Student: The target is a ParE-like toxin domain-containing protein from Enterobacterales.

Target sequence: MKMTELVPGVLTSPGVPPASQRKAVEQVNRFRRGERNYHELKERGFGYFKIDVGPDWRLLSRNKGLTWALLSHERYNNMRLK

Starting antibody Fv: VH: QVQLQESGPGLVKPSETLSLTCTVSGFLIRGDFLHWVRQAPGKGLEWLGVIRTDGDADYNTPFTSRLTISVDTSKNQFSLKLSSVTAADTAVYYCARNYYGVIAHWGQGTLVTVSS VL: EIVLTQSPDFQSVTPKEKVTITCRASQSIEYSLHWYQQKPDQSPKLLIKHASISVSGIPSRFSGSGSGTDFTLTINSLEAEDAATYYCQQNYNLRQTFGQGTKLEIK

Computed backbone of the complex, before any changes:
Amino acid sequence: MKMTELVPGVLTSPGVPPASQRKAVEQVNRFRRGERNYHELKERGFGYFKIDVGPDWRLLSRNKGLTWALLSHERYNNMRLK
Amino acid sequence: QVQLQESGPGLVKPSETLSLTCTVSGFLIRGDFLHWVRQAPGKGLEWLGVIRTDGDADYNTPFTSRLTISVDTSKNQFSLKLSSVTAADTAVYYCARNYYGVIAHWGQGTLVTVSS
Amino acid sequence: EIVLTQSPDFQSVTPKEKVTITCRASQSIEYSLHWYQQKPDQSPKLLIKHASISVSGIPSRFSGSGSGTDFTLTINSLEAEDAATYYCQQNYNLRQTFGQGTKLEIK
């Protein structure tokens, strides 16, 4: 799957609706301002964070929010285990 | 424009603690990821650790018992303390800052020599 | 620990030629690979982010490619000022690593 940079440090899957892209960017902006708007995932150790973007999209970080990938809910479920 | 400047003693005796400060200007450090990286003479870059200014630090595995990174947001500074140093800790030490997820802003580096 | 292995360690190169440097990761890091240039007595400088994305202010002769475990930095039409040491770096997980470096010298 080819990812492109939506904004610096946020990579997106193809086919994400523009409204969902804007919501994802705002969630990352909140995180970068110091908000704790994420869930920490324990399956892969510390540092995997998730932010929900509506029912269909998820932001995943494997590095405590350094970088984010915007993924479909289905792809996120697969990738959060790797 | 963001500038980072390392400061601290250039000579440290074996078994003592190496202590460095990075002063950041042109940007207030809030919500940032701040790194220390070192480079022994003639060798490659070695990542030491990172701190998020409102979160915990994380360190490269060999350094977890000797390294502390801390931040003072009121002075717009962050620091490194490396205890029990040996000659192997002689290096140029860089402080660095992410530009949205990727290390992009580096200090000019400061040489620290560990010698009797 | 994610180990990055660069190839070659050293290369003597002729101006105007195409230069290729590789970086191989010990596990998939997807696209979380970044390239830095370091000239003698200078701090590292970011060249390419996320495997292939251009950085503002970097000459267009620098490009990156790859994903997963195999990555390449390419310098099209090498210039004399490109003599430097080049590092790959990963931030796939929070604990980061650098490759061992590739030194380019001009013939």
């Amino acid at each position: 799957m080819k990812m492109t940079e939506l904004v610096p440090g946020v990579l997106t899957s193809p086919g994400v609706p523009p409204a969902s892209q804007r919501k994802a960017v705002e969630q990352v902006n909140r995180f970068r301002r110091g908000e704790r708007n994420y869930h920490e995932l324990k399956e892969r150790g510390f540092g995997y964070f998730k932010i929900d973007v509506g029912p269909d999209w998820r932001l995943l970080s494997r590095n405590k929010g350094l970088t984010w990938a915007l993924l479909s809910h289905e792809r996120y479920n697969n990738m959060r285990l790797k | 424009q963001v500038q980072l400047q390392e400061s601290g003693p250039g000579l440290v005796k074996p078994s003592e603690t190496l202590s460095l400060t990075c002063t950041v200007s042109g940007f207030l450090i809030r919500g940032d990821f701040l790194h220390w990286v070192r480079q022994a003479p003639g060798k490659g870059l070695e990542w030491l650790g990172v701190i998020r200014t409102d979160g915990d630090a994380d360190y490269n595995t060999p350094f977890t018992s000797r390294l502390t990174i801390s931040v003072d947001t009121s002075k717009n500074q962050f620091s490194l303390k490396l205890s029990s140093v040996t000659a192997a800790d002689t290096a140029v030490y860089y402080c660095a800052r992410n530009y949205y997820g990727v290390i992009a802003h580096w200090g000019q580096g400061t040489l620290v020599t560990v010698s009797s | 620990e994610i180990v990055l292995t660069q190839s070659p360690d050293f290369q003597s190169v002729t101006p105007k030629e195409k230069v290729t440097i590789t970086c191989r990761a010990s596990q998939s890091i997807e696209y979380s690979l970044h390239w830095y240039q370091q000239k003698p007595d200078q701090s590292p400088k970011l060249l390419i982010k996320h495997a292939s994305i251009s950085v503002s202010g970097i000459p267009s002769r620098f490009s990156g490619s790859g994903s997963g475990t195999d990555f390449t930095l390419t310098i099209n039409s090498l210039e004399a000022e490109d003599a430097a040491t080049y590092y790959c770096q990963q931030n796939y997980n929070l604990r980061q690593t650098f490759g061992q470096g590739t030194k380019l010298e001009i013939k």

Every structure and outcome here is predicted rather than measured.

What does the swap L:L94F do?

Tutor: Its predicted effect is neutral, so the start remains the running best. L:L94 sits in CDR-L3 (numbering is sequential per chain, with H: for heavy, L: for light and no prefix for the target). Leucine and phenylalanine both rest against N63, K64 and L66. H:D56 gains a salt bridge to K64, without evident benefit.

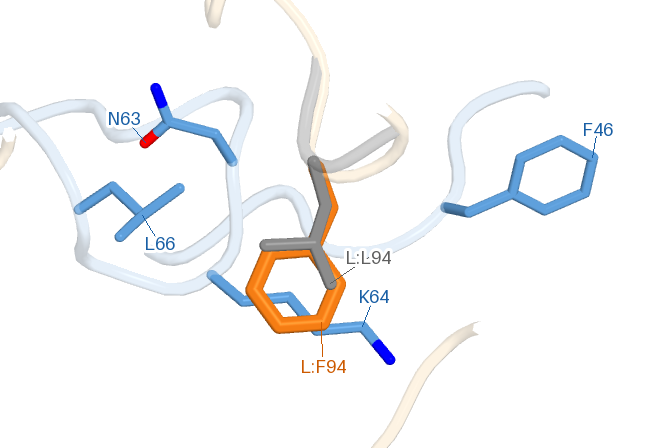
L:L94F is shown near N63, K64 and L66, with the old side chain gray, the new one orange and target residues blue. In every panel, a dashed line is a polar contact in that particular model; the text goes by what most predictions agree on, which may be fewer bonds.

Student: What about L:Y92E, in the same loop?

Tutor: The predicted effect is negative. Tyrosine both hydrogen-bonds to R62 and lies against it, whereas glutamate offers only a salt bridge. H:D56 pairs with K64, and L:Y31 loses M3. Opposite charge seems a poor substitute for a ring lying along the arginine.

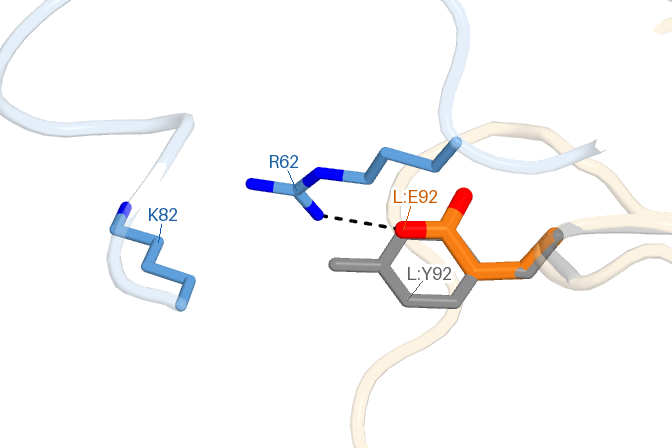
L:Y92E is shown beside R62 and K82.

Student: And L:K49I, in the framework?

Tutor: This mutant has a negative predicted effect. Lysine forms a salt bridge with E5, on a target strand, while isoleucine merely grazes P8. Losing that charge pair is the likely cost, though L:Y31 also loses M3. A new bridge from H:D58 to K64 does not compensate.

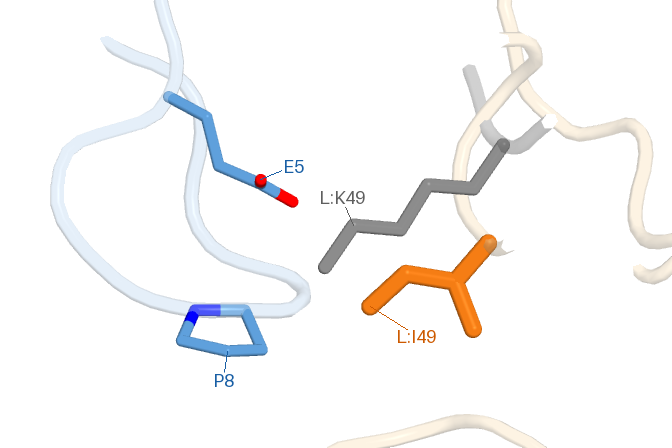
L:K49I appears with E5 and P8.

Student: How does H:Y100I fare in CDR-H3?

Tutor: Its predicted effect is negative too. Tyrosine spans P8 in a target loop and R32 in a helix. Isoleucine keeps only P8, presumably being too short to cover both.

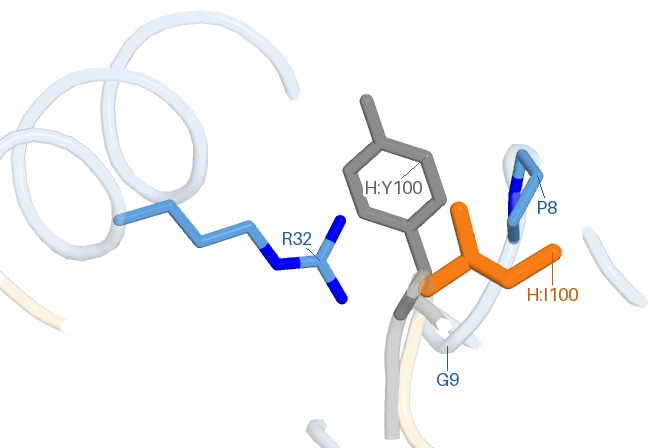
H:Y100I is drawn with P8, G9 and R32.

Student: What happens with H:D54S in CDR-H2?

Tutor: The prediction is essentially unchanged. Aspartate only brushes G34 and R36, and serine brushes R36 alone, so there is apparently little to lose.

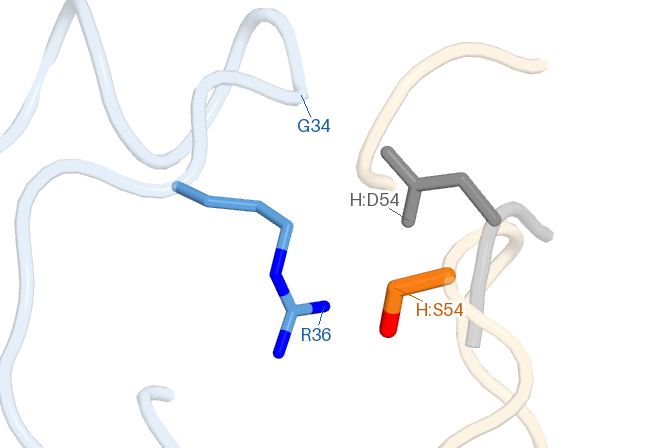
H:D54S is shown near G34 and R36.

Student: What about H:Y100Q+L:N91H?

Tutor: Together they have a negative predicted effect. Glutamine keeps P8 but loses R32. In CDR-L3, histidine preserves the backbone hydrogen bond to N63 and adds contact with T67. H:D58 gains packing and a salt bridge with K64, while L:L94 trades L66 for F46. The loss of R32 echoes H:Y100I, but neither swap can be blamed alone.

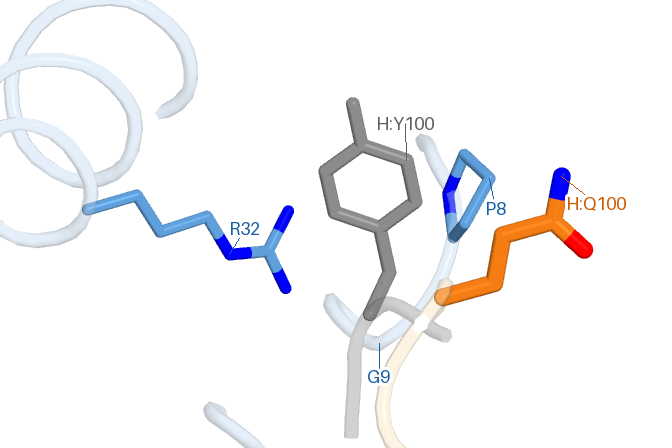
H:Y100Q appears beside P8, G9 and R32.

Student: And L:Y92S?

Tutor: The predicted effect is negative. Serine only skims R62 and N63, giving up tyrosine's hydrogen bond and packing with R62. H:D58 bridges to K64, and L:Y31 loses M3. With glutamate and serine both falling short, the ring's reach and surface probably matter.

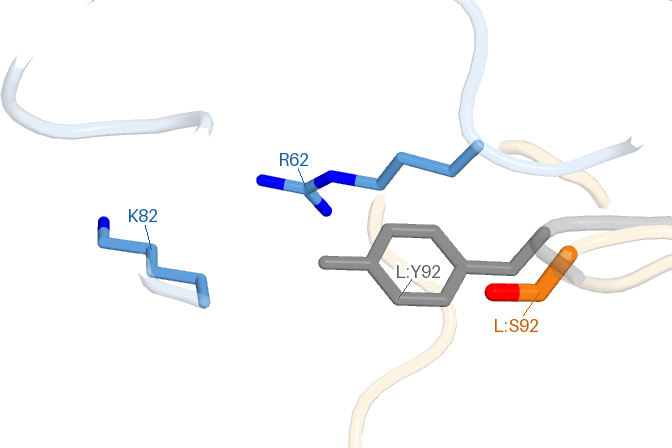
L:Y92S is drawn with R62 and K82.

Student: What does H:D58F do in CDR-H2?

Tutor: It comes out negative in the prediction. Neither residue touches the target consistently here, so direct contacts do not explain it. Elsewhere, L:L94 loses L66.

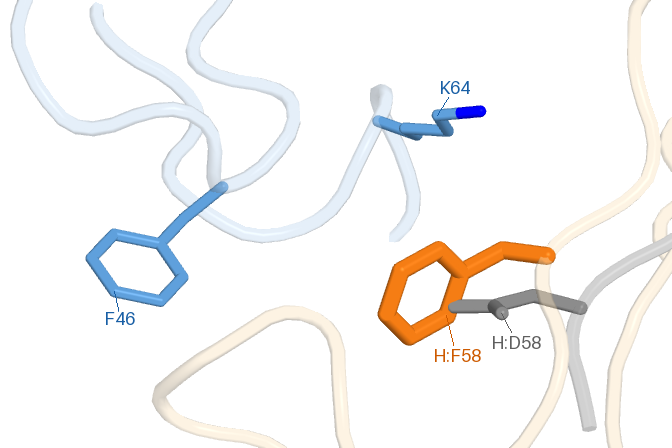
H:D58F is shown with F46 and K64.

Student: How about L:L94I?

Tutor: The predicted effect is positive, and this mutant becomes the running best. Isoleucine meets the same N63, K64 and L66. However, H:D56 and H:D58 now both form salt bridges with K64, and H:D58 also presses against it, while H:R52 loses its hydrogen bond to the F31 backbone. Each bridge appears separately in mutants that bring no gain, so perhaps isoleucine's different branching helps by accommodating both at once.

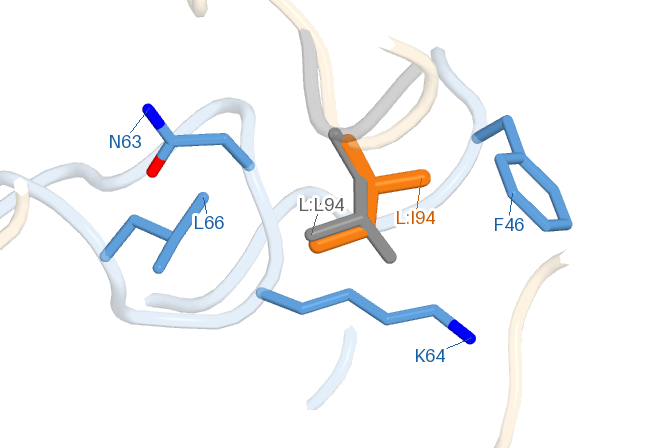
L:L94I appears with F46, N63, K64 and L66.

Student: With L:L94I carried forward, what does H:R52L+H:G101W do?

Tutor: The predicted effect is strongly negative. In CDR-H2, leucine gives up arginine's contact with F31. In CDR-H3, where glycine just brushes L66 and T67, tryptophan hydrogen-bonds to E5 and lies against E5, P8, G9 and T67. L:N91 gains L66, but H:Y100 loses R32, L:I94 loses L66, and L:N93 loses a hydrogen bond to the R62 backbone. The bulky ring may displace its neighbours, although its effect cannot be separated from removing the arginine.

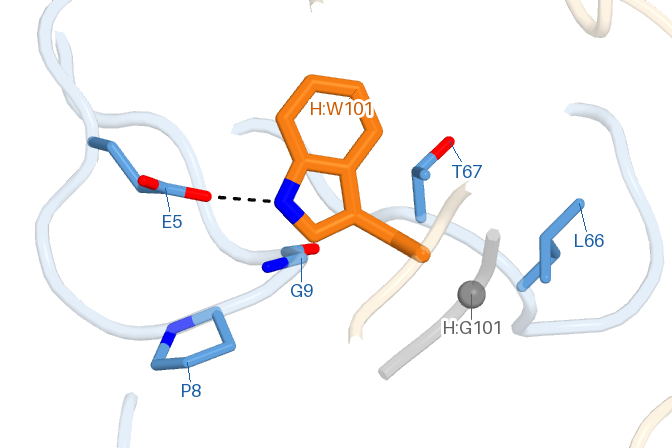
H:G101W is drawn among E5, P8, G9, L66 and T67.

Student: And L:Q96L, in CDR-L3?

Tutor: Its predicted effect is neutral, so it is not kept. Either side chain only grazes L66. Hydrogen bonds form from H:G31 to the R32 backbone and from H:R52 to the F31 backbone, while the one between L:N93 and R62 disappears.

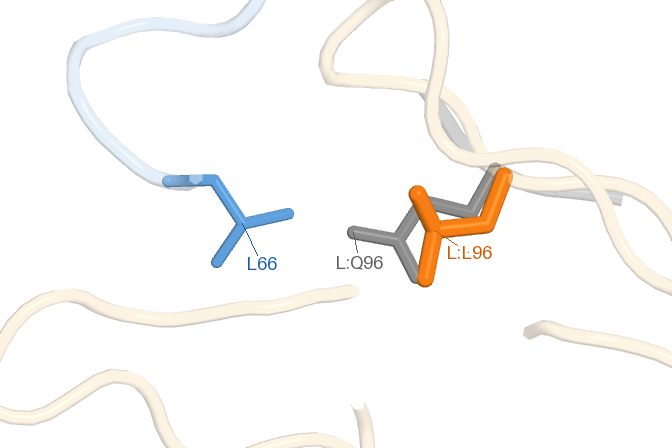
L:Q96L is shown beside L66.

Student: What comes of H:I29R+L:Y31V?

Tutor: The pair has a positive predicted effect, and both swaps join the running best. In CDR-H1, neither isoleucine nor arginine makes lasting contact with the target. In CDR-L1, tyrosine by now only skims M1 and K2, and valine lightly touches L11. These contacts do not explain the gain, and neither swap can take sole credit.

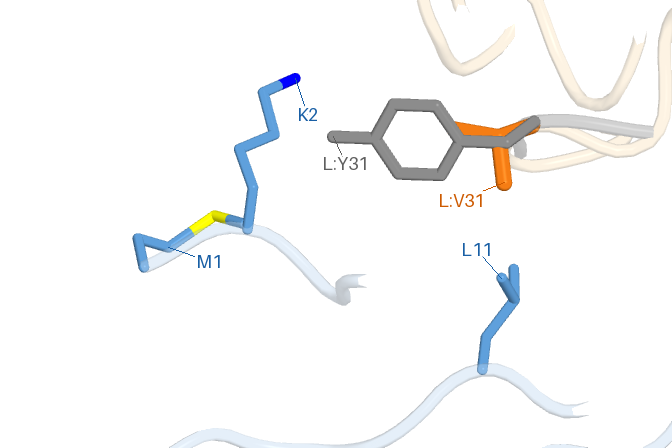
L:Y31V appears with M1, K2 and L11.

Student: What about L:I94V?

Tutor: The predicted effect is neutral, and isoleucine stays. The smaller valine holds N63 and K64 but drops L66. L:N93 loses its bond to the R62 backbone, and H:R52 comes near the like-charged R36, all at no clear cost.

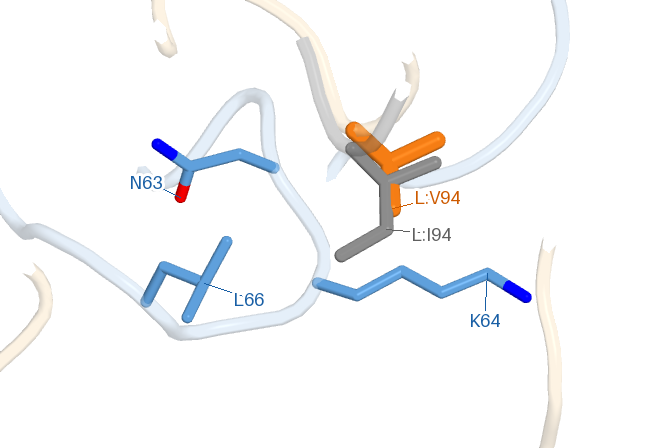
L:I94V is drawn with N63, K64 and L66.

Student: How does H:G31I fare in CDR-H1?

Tutor: Its predicted effect is positive, making this the running best. Glycine hardly reaches R32 and G34. Isoleucine settles against the helical F31 and R32, with a backbone-to-backbone hydrogen bond to R32. Alongside, H:R30 meets R33, H:R52 bonds to the K64 backbone and H:N98 meets L66, although L:I94 loses L66 and L:N93 loses its R62 bond. A side chain here plausibly helps seat the loop on the helix.

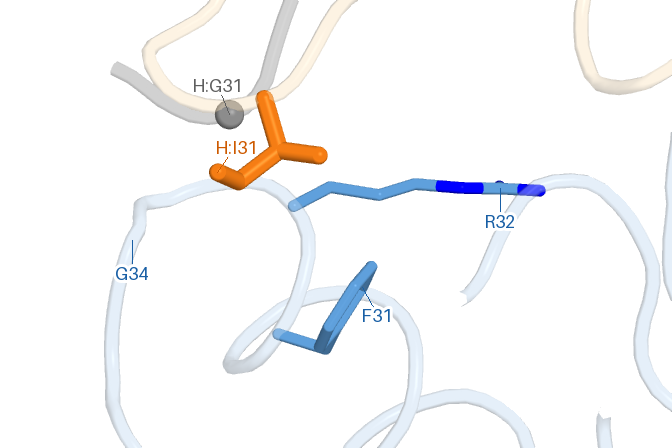
H:G31I is shown with F31, R32 and G34.

Student: And H:R30A+H:I31K, on that background?

Tutor: The predicted effect is neutral, so neither is kept. Alanine still touches R33. Lysine retains F31, R32 and the backbone bond and adds G34, while H:R52 loses its bond to K64. Lysine's long hydrocarbon stem may stand in for isoleucine.

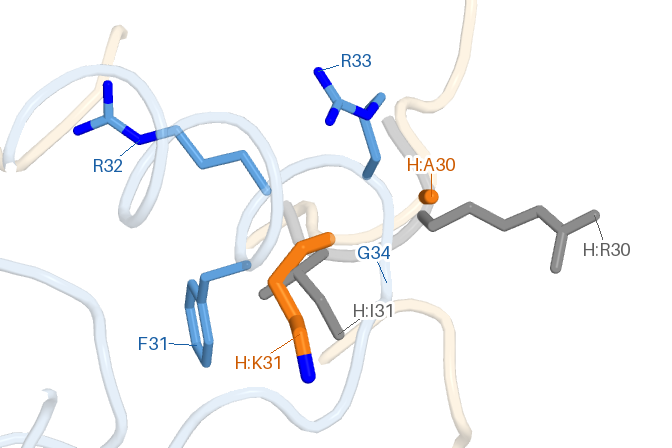
H:R30A+H:I31K appears with F31, R32, R33 and G34.

Student: Which design is best overall?

Tutor: The one carrying H:I29R+H:G31I+L:Y31V+L:L94I. It is predicted to be far better than the start, with a confidently modelled interface.

Its sequence: VH: QVQLQESGPGLVKPSETLSLTCTVSGFLRRIDFLHWVRQAPGKGLEWLGVIRTDGDADYNTPFTSRLTISVDTSKNQFSLKLSSVTAADTAVYYCARNYYGVIAHWGQGTLVTVSS VL: EIVLTQSPDFQSVTPKEKVTITCRASQSIEVSLHWYQQKPDQSPKLLIKHASISVSGIPSRFSGSGSGTDFTLTINSLEAEDAATYYCQQNYNIRQTFGQGTKLEIK

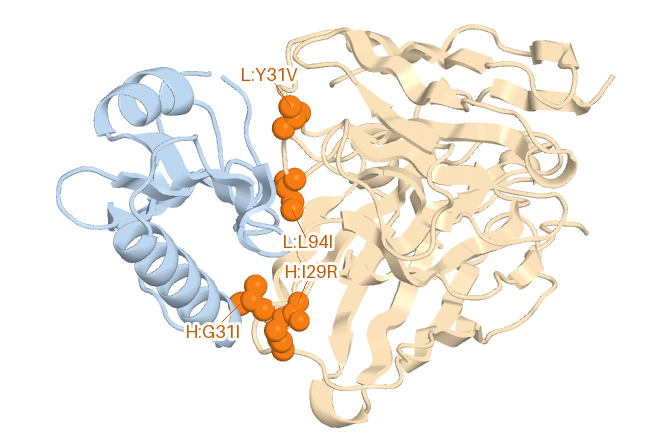
The whole final complex is shown with the target pale blue, the binder pale orange and side chains that differ from the start as orange spheres.

Student: So what does this target want from a binder?

Tutor: The predictions favor two tyrosines, H:Y100 across P8 and R32 and L:Y92 against R62. They also favor matched charges, with L:K49 facing E5 and both H:D56 and H:D58 facing K64. L:E30 pairs with R62 and H:F33 covers G65 and L66, though no swap tests them.

At H:31, a side chain that can lie on F31 and R32 is favored over glycine. At L:94, beside N63 and K64, isoleucine does better than leucine, with valine about level with isoleucine. H:R29 and L:V31 are favored as a pair, for unclear reasons, while H:54 tolerates serine and L:96 tolerates leucine.

The predictions argue against replacing either key tyrosine with a smaller, non-aromatic residue, removing the charge at L:49, putting phenylalanine at H:58 and, above all, combining H:R52L with H:G101W.